# Nanobody mutations against a methionine–tRNA ligase domain

The target is the tRNA-binding domain of methionine–tRNA ligase from *Haemophilus ducreyi*.

Target sequence: DFAKLDLRVAKVIQCEAVPESNKLLKFQLDLGDHQRQVLSGIKAAYSKPEELNGRFVIMVANLAPRKMKFGLSEGMILSAGTGGADLFLLSGDCGIRPGMQVK

Starting nanobody, numbered sequentially: EVQLVESGGGVVQPGGSLRLSCAASGFTFFLVDMYWYRQAAGIERELIAYITAGGTIKYVDSVKGRFTISRDNSENTMYLQMNSLRAEDTGLYYCARAEYGFGDFVKDDDDFLHWGQGTLVTVSS

This is the structural model for those sequences.
């Protein structure tokens, strides 16, 4: 199953709340050679989304884009935890760069 | 073109058993949490069980010990085995999936769930 996923390092260019939603954050992500928008239901864990700007996350990059009520989502950001406020984004060590493949 | 197709409903006597299936297509099944809901006449849908992408299972108290949820990621199918059925289990049973990137239960927000059409379970003597 792991081999079916294209996992990539992405840099958060901007993260903001979706005002019409109590669950969504909207991410603009840098994948090195292009950018993507991703919607993620993690607002309960990250109530100050501007603090995520400049952070690195791990994302699934080979999902079909999704038209959601609140906009287009072009991937899935990985996290660990049980949900709600107990949820933590995954990242990497010093030296990771946008677009690096996770192996 | 997410599709969720429930099957296996029918009429059964109290104490009987049914096995429901939810066949999924149009999305990456193993990445999402999956849910069973039911709706009795005149009542809003209620969550009865879920199984996460990672395999964690939870039941509401009214079905715990009687119902078993499972998933087969190779067949893109979720199941609900219902044993010891009671009249109050009568209703329309729906499967649902969460949107990608939603790591928590989202039952009160239809914007983040995709629903099947339902399969009817009738428990009567």
């Amino acid at each position: 199953d792991f081999a079916k996923l294209d996992l990539r390092v992405a840099k958060v260019i901007q993260c903001e709340a979706v005002p019409e939603s109590n669950k969504l954050l909207k991410f603009q992500l840098d994948l090195g050679d292009h950018q993507r928008q991703v919607l993620s239901g993690i607002k309960a864990a990250y109530s100050k989304p501007e603090e995520l700007n400049g952070r690195f996350v791990i994302m699934v990059a080979n999902l079909a884009p999704r038209k959601m009520k609140f906009g287009l989502s072009e991937g899935m950001i990985l996290s660990a935890g049980t949900g709600g406020a107990d949820l933590f984004l995954l990242s990497g060590d010093c030296g990771i760069r946008p677009g690096m493949q996770v192996k | 073109e997410v599709q969720l197709v429930e099957s296996g409903g029918g009429v059964v006597q109290p104490g009987g058993s049914l096995r429901l299936s939810c066949a999924a297509s149009g999305f990456t099944f193993f990445l999402v949490d999956m849910y069973w809901y039911r709706q009795a006449a005149g009542i809003e849908r209620e969550l009865i069980a879920y199984i996460t992408a990672g395999g964690t299972i939870k039941y509401v108290d009214s079905v715990k010990g009687r119902f078993t949820i499972s998933r087969d990621n190779s067949e893109n199918t979720m199941y609900l085995q219902m044993n010891s059925l009671r009249a109050e289990d009568t209703g329309l049973y729906y499967c649902a999936r969460a949107e990608y990137g939603f790591g928590d239960f989202v039952k009160d927000d239809d914007d983040f769930l995709h629903w099947g059409q339902g399969t009817l379970v009738t428990v009567s003597s």

All structures and binding outcomes here are predicted, not measured.

## Step 1: V106D

Q: V106D would impair recognition of the target. True?

A: True, recognition is predicted to suffer. V106, in the binder's CDR3 loop, only grazes target K23, yet the mutant has no reliable pose. That slight contact does not explain the loss.

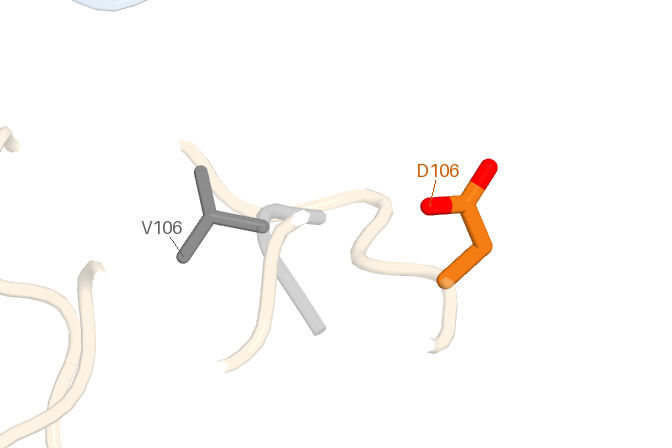
V106D, with the old binder overlaid on the new pose (old side chain gray, new orange; target residues are blue, but none is near enough here). In every panel, a dashed line is a polar contact in that particular model; only those that persist from model to model count as bonds in the text.

## Step 2: D104G

Q: Suppose someone swaps in D104G. Is that an upgrade?

A: No, a predicted downgrade. Binder D104 hydrogen-bonds to the backbone of target G84. Glycine has no side chain to make that bond, and the mutant cannot be placed confidently.

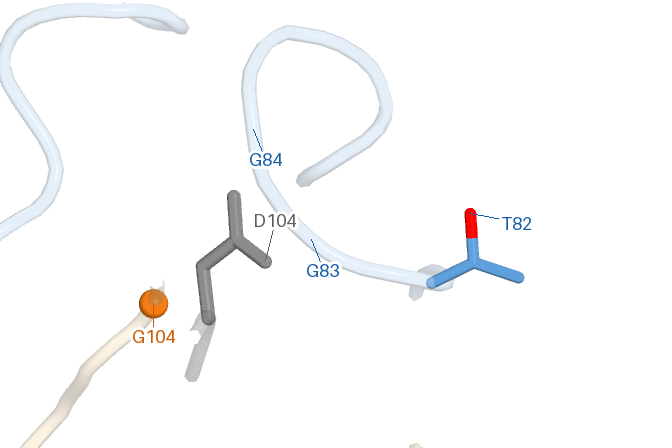
D104G beside target T82, G83 and G84.

## Step 3: T28I and F102I

Q: After T28I and F102I, how well does this nanobody bind?

A: Better than before, by prediction, so this becomes the parent sequence. Binder F102 rests against target L24, G41 and M68, while the smaller I102 keeps only M68. In CDR1, T28 brushes target L63, and I28 also brushes D1 and L5.

The pose shifts: binder Y100 and G103 gain backbone hydrogen bonds to target R66 and K23, respectively, while binder D111 loses its salt bridge to target K69. The new seating may explain the gain, but neither mutation can be credited alone.

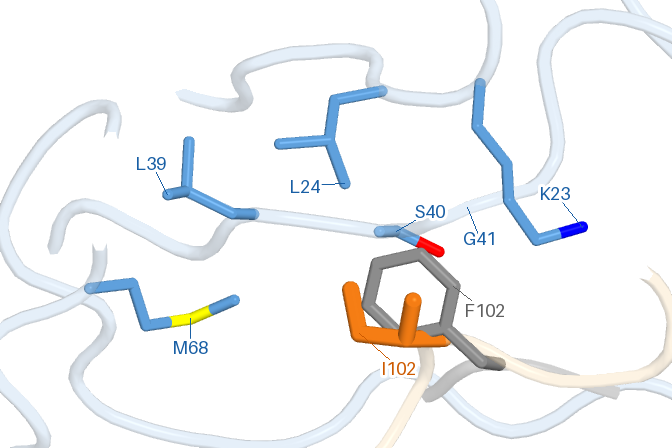
F102I among target residues including L24, G41 and M68.

## Step 4: D104G

Q: Summarise the binding consequence of D104G in this parent sequence.

A: Probably reduced binding, as modelled. Binder D104 lies against target G83 and bonds to the G84 backbone, whereas glycine holds no lasting contact. Binder D111 regains its salt bridge with target K69, apparently without compensating.

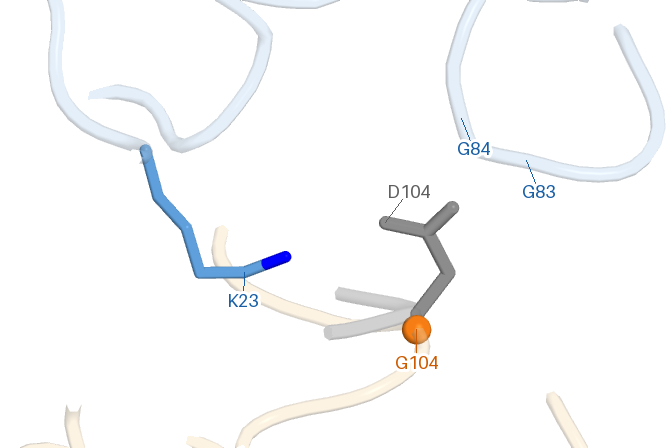
D104G near target K23, G83 and G84.

## Step 5: T52S and V106D

Q: T52S with V106D would impair recognition. True?

A: True, the prediction worsens. CDR2 position 52 makes no steady contact either way. Binder D106 forms a salt bridge with target K23, but the pose moves. Binder F30 and L31 leave target L5, and binder R97 nears the like-charged target R66. These costs may outweigh the bridge.

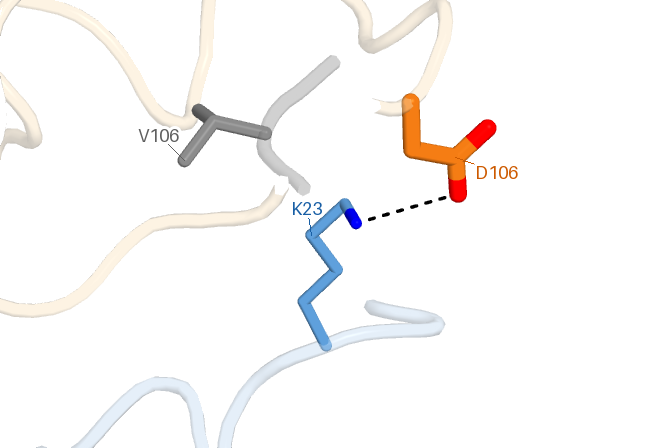
V106D and target K23, with the old binder overlaid on the new pose.

## Step 6: E99W and F112V

Q: Would swapping in E99W and F112V be an upgrade?

A: No, more of a wash in the prediction, so the parent sequence stays. In CDR3, W99 trades the salt bridge with target R66 for broader packing on target P65, R66, M68 and S73, plus a hydrogen bond to S73. Binder V112 still touches target M68 and gains a backbone hydrogen bond to R66, while binder Y100 loses its own. The changes seem to cancel.

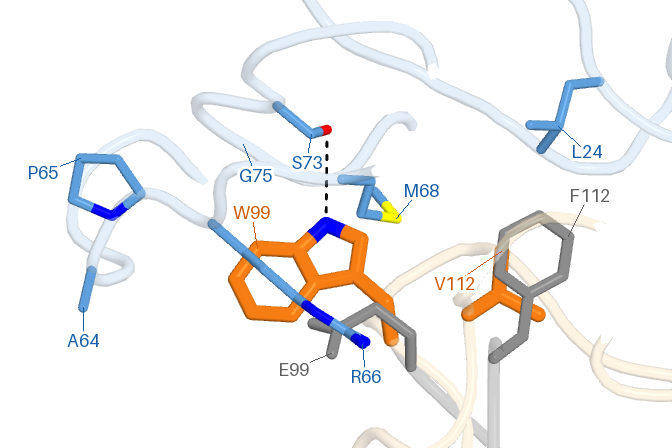
E99W and F112V with target residues including P65, R66, M68 and S73.

## Step 7: I57T

Q: After I57T, how well does the nanobody bind?

A: Far less well, by prediction. I57 in CDR2 has no stable target contact, yet the mutant lacks a dependable pose. The contacts offer no explanation.

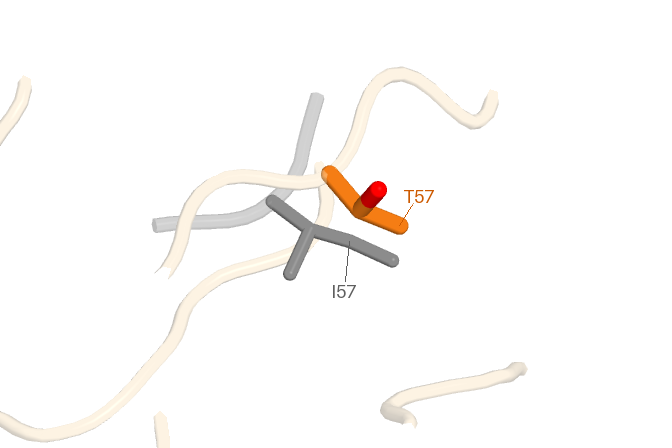
I57T, with no target residue close enough to draw.

## Step 8: F105Y and D109Y

Q: Summarise the effect of F105Y with D109Y.

A: Greatly reduced predicted binding. In CDR3, F105 makes a backbone hydrogen bond to target K23, and D109 skims target K69. The mutant's placement is uncertain, and the added hydroxyl at 105 cannot be judged apart from the lost charge at 109.

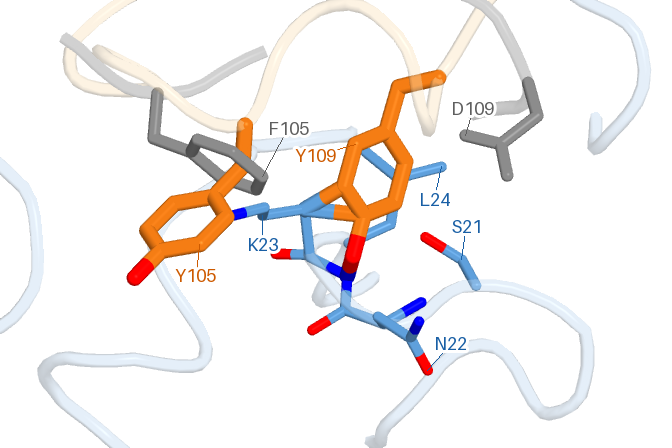
F105Y and D109Y near target S21 to L24, with the old binder overlaid on the new pose.

## Step 9: G101H and F105Y

Q: G101H with F105Y would impair recognition. True?

A: True, severe impairment is predicted. G101 in CDR3 bonds backbone to backbone with target G41, an approach that may leave little room for a side chain. No convincing pose emerges, though F105Y could share the blame.

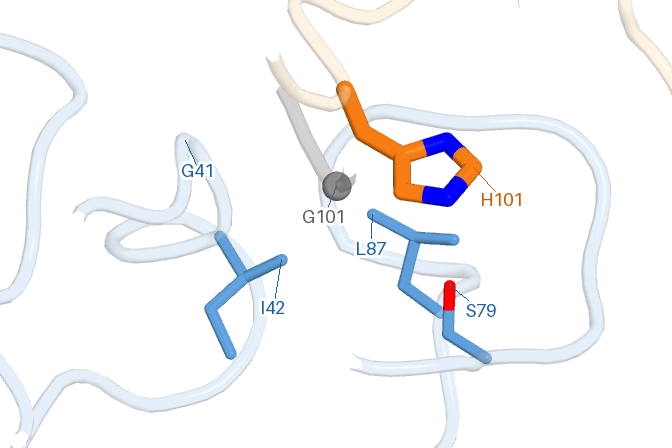
G101H near target G41, I42, S79 and L87, with the old binder overlaid on the new pose.

## Step 10: L31I and G101W

Q: Suppose someone swaps in L31I and G101W. Is that an upgrade?

A: No, a large predicted downgrade. L31 in CDR1 sits against the hydrophobic target residues L5 and M76. Isoleucine's different branching might disturb that fit, or tryptophan might crowd target G41. Without a trustworthy pose, both remain possible.

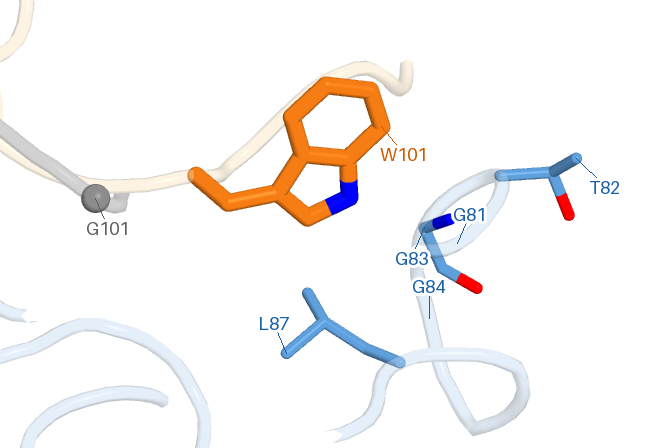
G101W near target G81 to G84 and L87, with the old binder overlaid on the new pose.

## Step 11: E99Y and F105W

Q: After E99Y and F105W, how well does the nanobody bind?

A: Much less well, as modelled, with no settled pose. Binder Y99 cannot form a salt bridge with target R66, and W105 enlarges a residue bonded to target K23. Step 6 tolerates an aromatic at 99, which casts suspicion on W105 without isolating it.

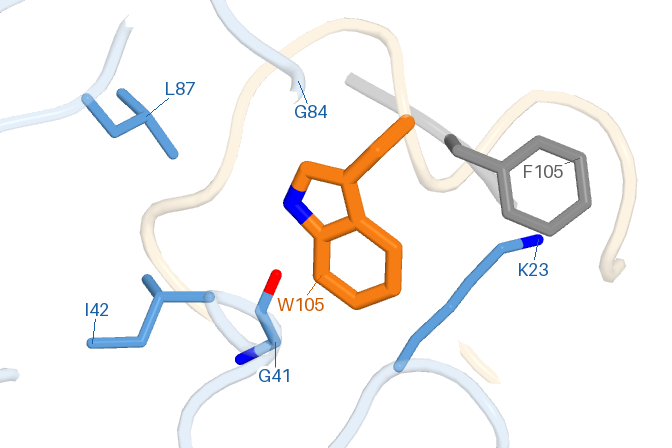
F105W with target residues including K23, G41 and L87.

## Step 12: F30L and V106K

Q: Summarise the effect of F30L with V106K.

A: Sharply reduced predicted binding. Leucine may weaken the packing of CDR1 residue F30 against target L5, while binder K106 may repel target K23. There is no reliable pose to confirm either idea.

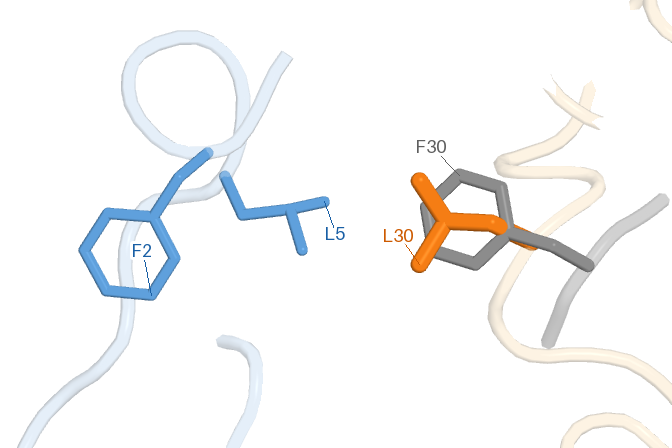
F30L beside target F2 and L5.

## Step 13: D104G and V106D

Q: D104G with V106D would impair recognition. True?

A: Not true; recognition is predicted to improve, and both mutations enter the parent sequence. Binder G104 gives up target G83 and G84, and binder D106 only grazes target N22 and K23. Binder F105 loses its hydrogen bond to K23, but D109 now leans on that lysine and D111 pairs with target K69.

Each mutation alone fares worse in earlier steps, so their effects depend on context. Perhaps this loop sits best with an aspartate at either 104 or 106, but not both.

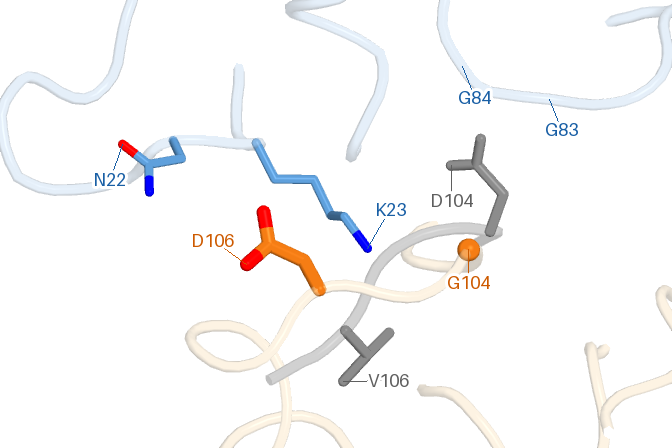
D104G and V106D with target N22, K23, G83 and G84.

## Step 14: I102F and D106S

Q: Would swapping in I102F and D106S be an upgrade?

A: No, a computed downgrade. Binder F102 keeps target L24 and M68 and adds L39, S40 and G41, while S106 removes a charge near target K23. Binder Y100 loses its backbone bond to target R66, and binder F112 leaves target L24. The bigger ring may gain contacts at its neighbours' expense, though serine could also contribute.

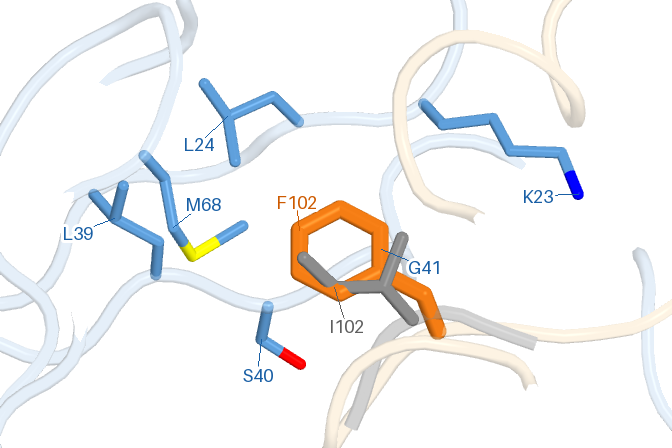
I102F among target K23, L24, L39, S40, G41 and M68.

## Step 15: I102G and D106E

Q: After I102G and D106E, how well does the nanobody bind?

A: Far less well, by prediction, and its pose is unclear. Glycine removes the hydrophobic side chain covering target L24 and M68. That seems a likelier cause than the charge-preserving D106E, but the two are not separated.

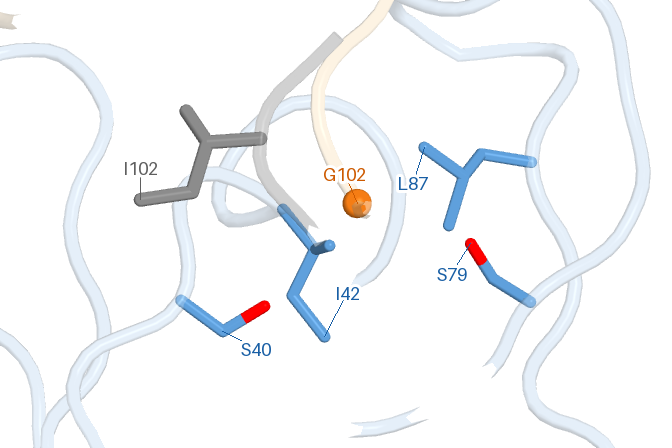
I102G near target S40, I42, S79 and L87, with the old binder overlaid on the new pose.

## Step 16: G103V and D108V

Q: Summarise the effect of G103V with D108V.

A: Greatly reduced predicted binding. In CDR3, G103 makes a backbone hydrogen bond to target K23, and D108 hydrogen-bonds to target N22. Both bonds vanish, and binder V103 merely brushes target G41 and L87. One or both valines may suit this polar edge poorly.

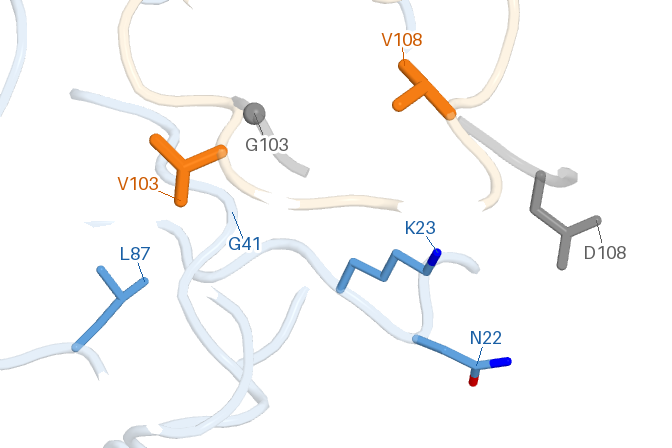
G103V and D108V with target N22, K23, G41 and L87.

## Step 17: T52S

Q: T52S alone would impair recognition. True?

A: Not true; predicted recognition improves, and S52 joins the parent sequence. Neither residue at this CDR2 position touches the target steadily, so contacts do not explain the gain.

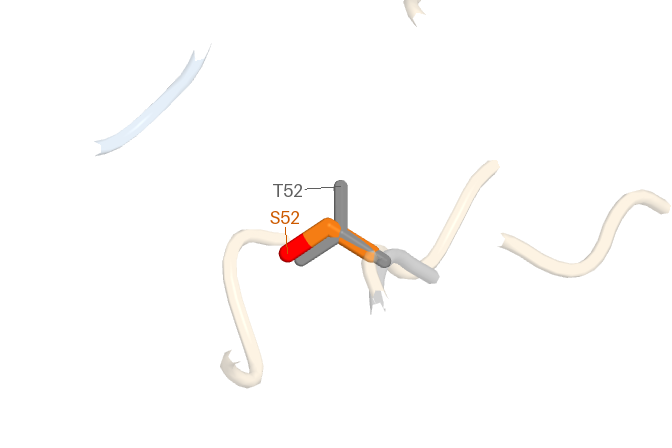
T52S, with no target residue close enough to draw.

## Step 18: E99D

Q: Suppose someone swaps in E99D. Is that an upgrade?

A: No, a predicted wash, so the binder keeps E99. The shorter acid still forms the salt bridge with target R66 and touches target M68, which may be why little changes.

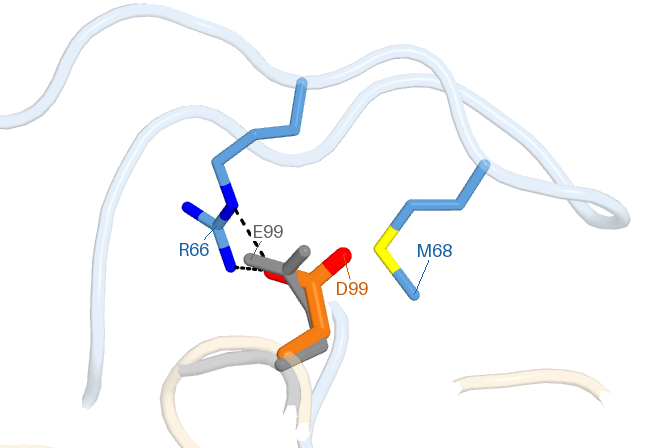
E99D beside target R66 and M68.

## The design with T28I, T52S, F102I, D104G and V106D

The best design overall comes from step 17 and is predicted to bind far better than the start, with moderate confidence in its interface.

Final sequence: EVQLVESGGGVVQPGGSLRLSCAASGFIFFLVDMYWYRQAAGIERELIAYISAGGTIKYVDSVKGRFTISRDNSENTMYLQMNSLRAEDTGLYYCARAEYGIGGFDKDDDDFLHWGQGTLVTVSS

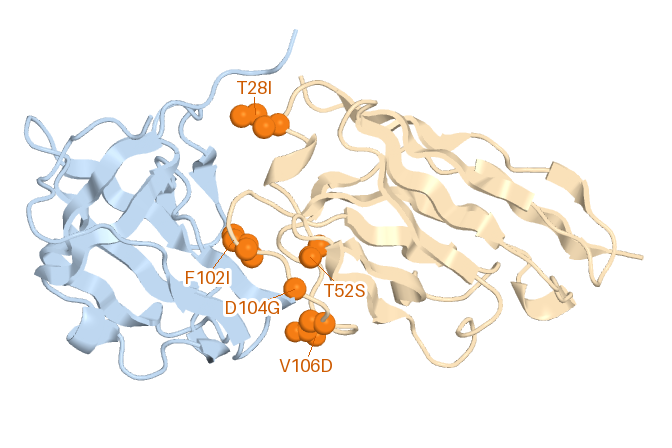
The final complex, with the target pale blue, the binder pale orange and side chains that differ from the start as orange spheres.

## What this target wants

The predictions favor hydrophobic CDR1 residues, I28, F30 and L31, around target L5. In CDR3, they favor aromatic Y100 against target L63, R66 and M76, and hydrophobic I102 and F112 over target L24 and M68. Binder glycines 101 and 103 supply backbone bonds to target G41 and K23. Binder acids at 99, 109 and 111 meet target R66, K23 and K69, respectively, although 99 also tolerates tryptophan alongside F112V. G104 and D106 are favored as a pair, and S52 and I57 are preferred despite lacking steady contacts.

The predictions disfavor variants that add bulk at 101 or 103, strip the side chain from 102, enlarge F105 or put lysine at 106, though each of these warnings rests on paired mutations.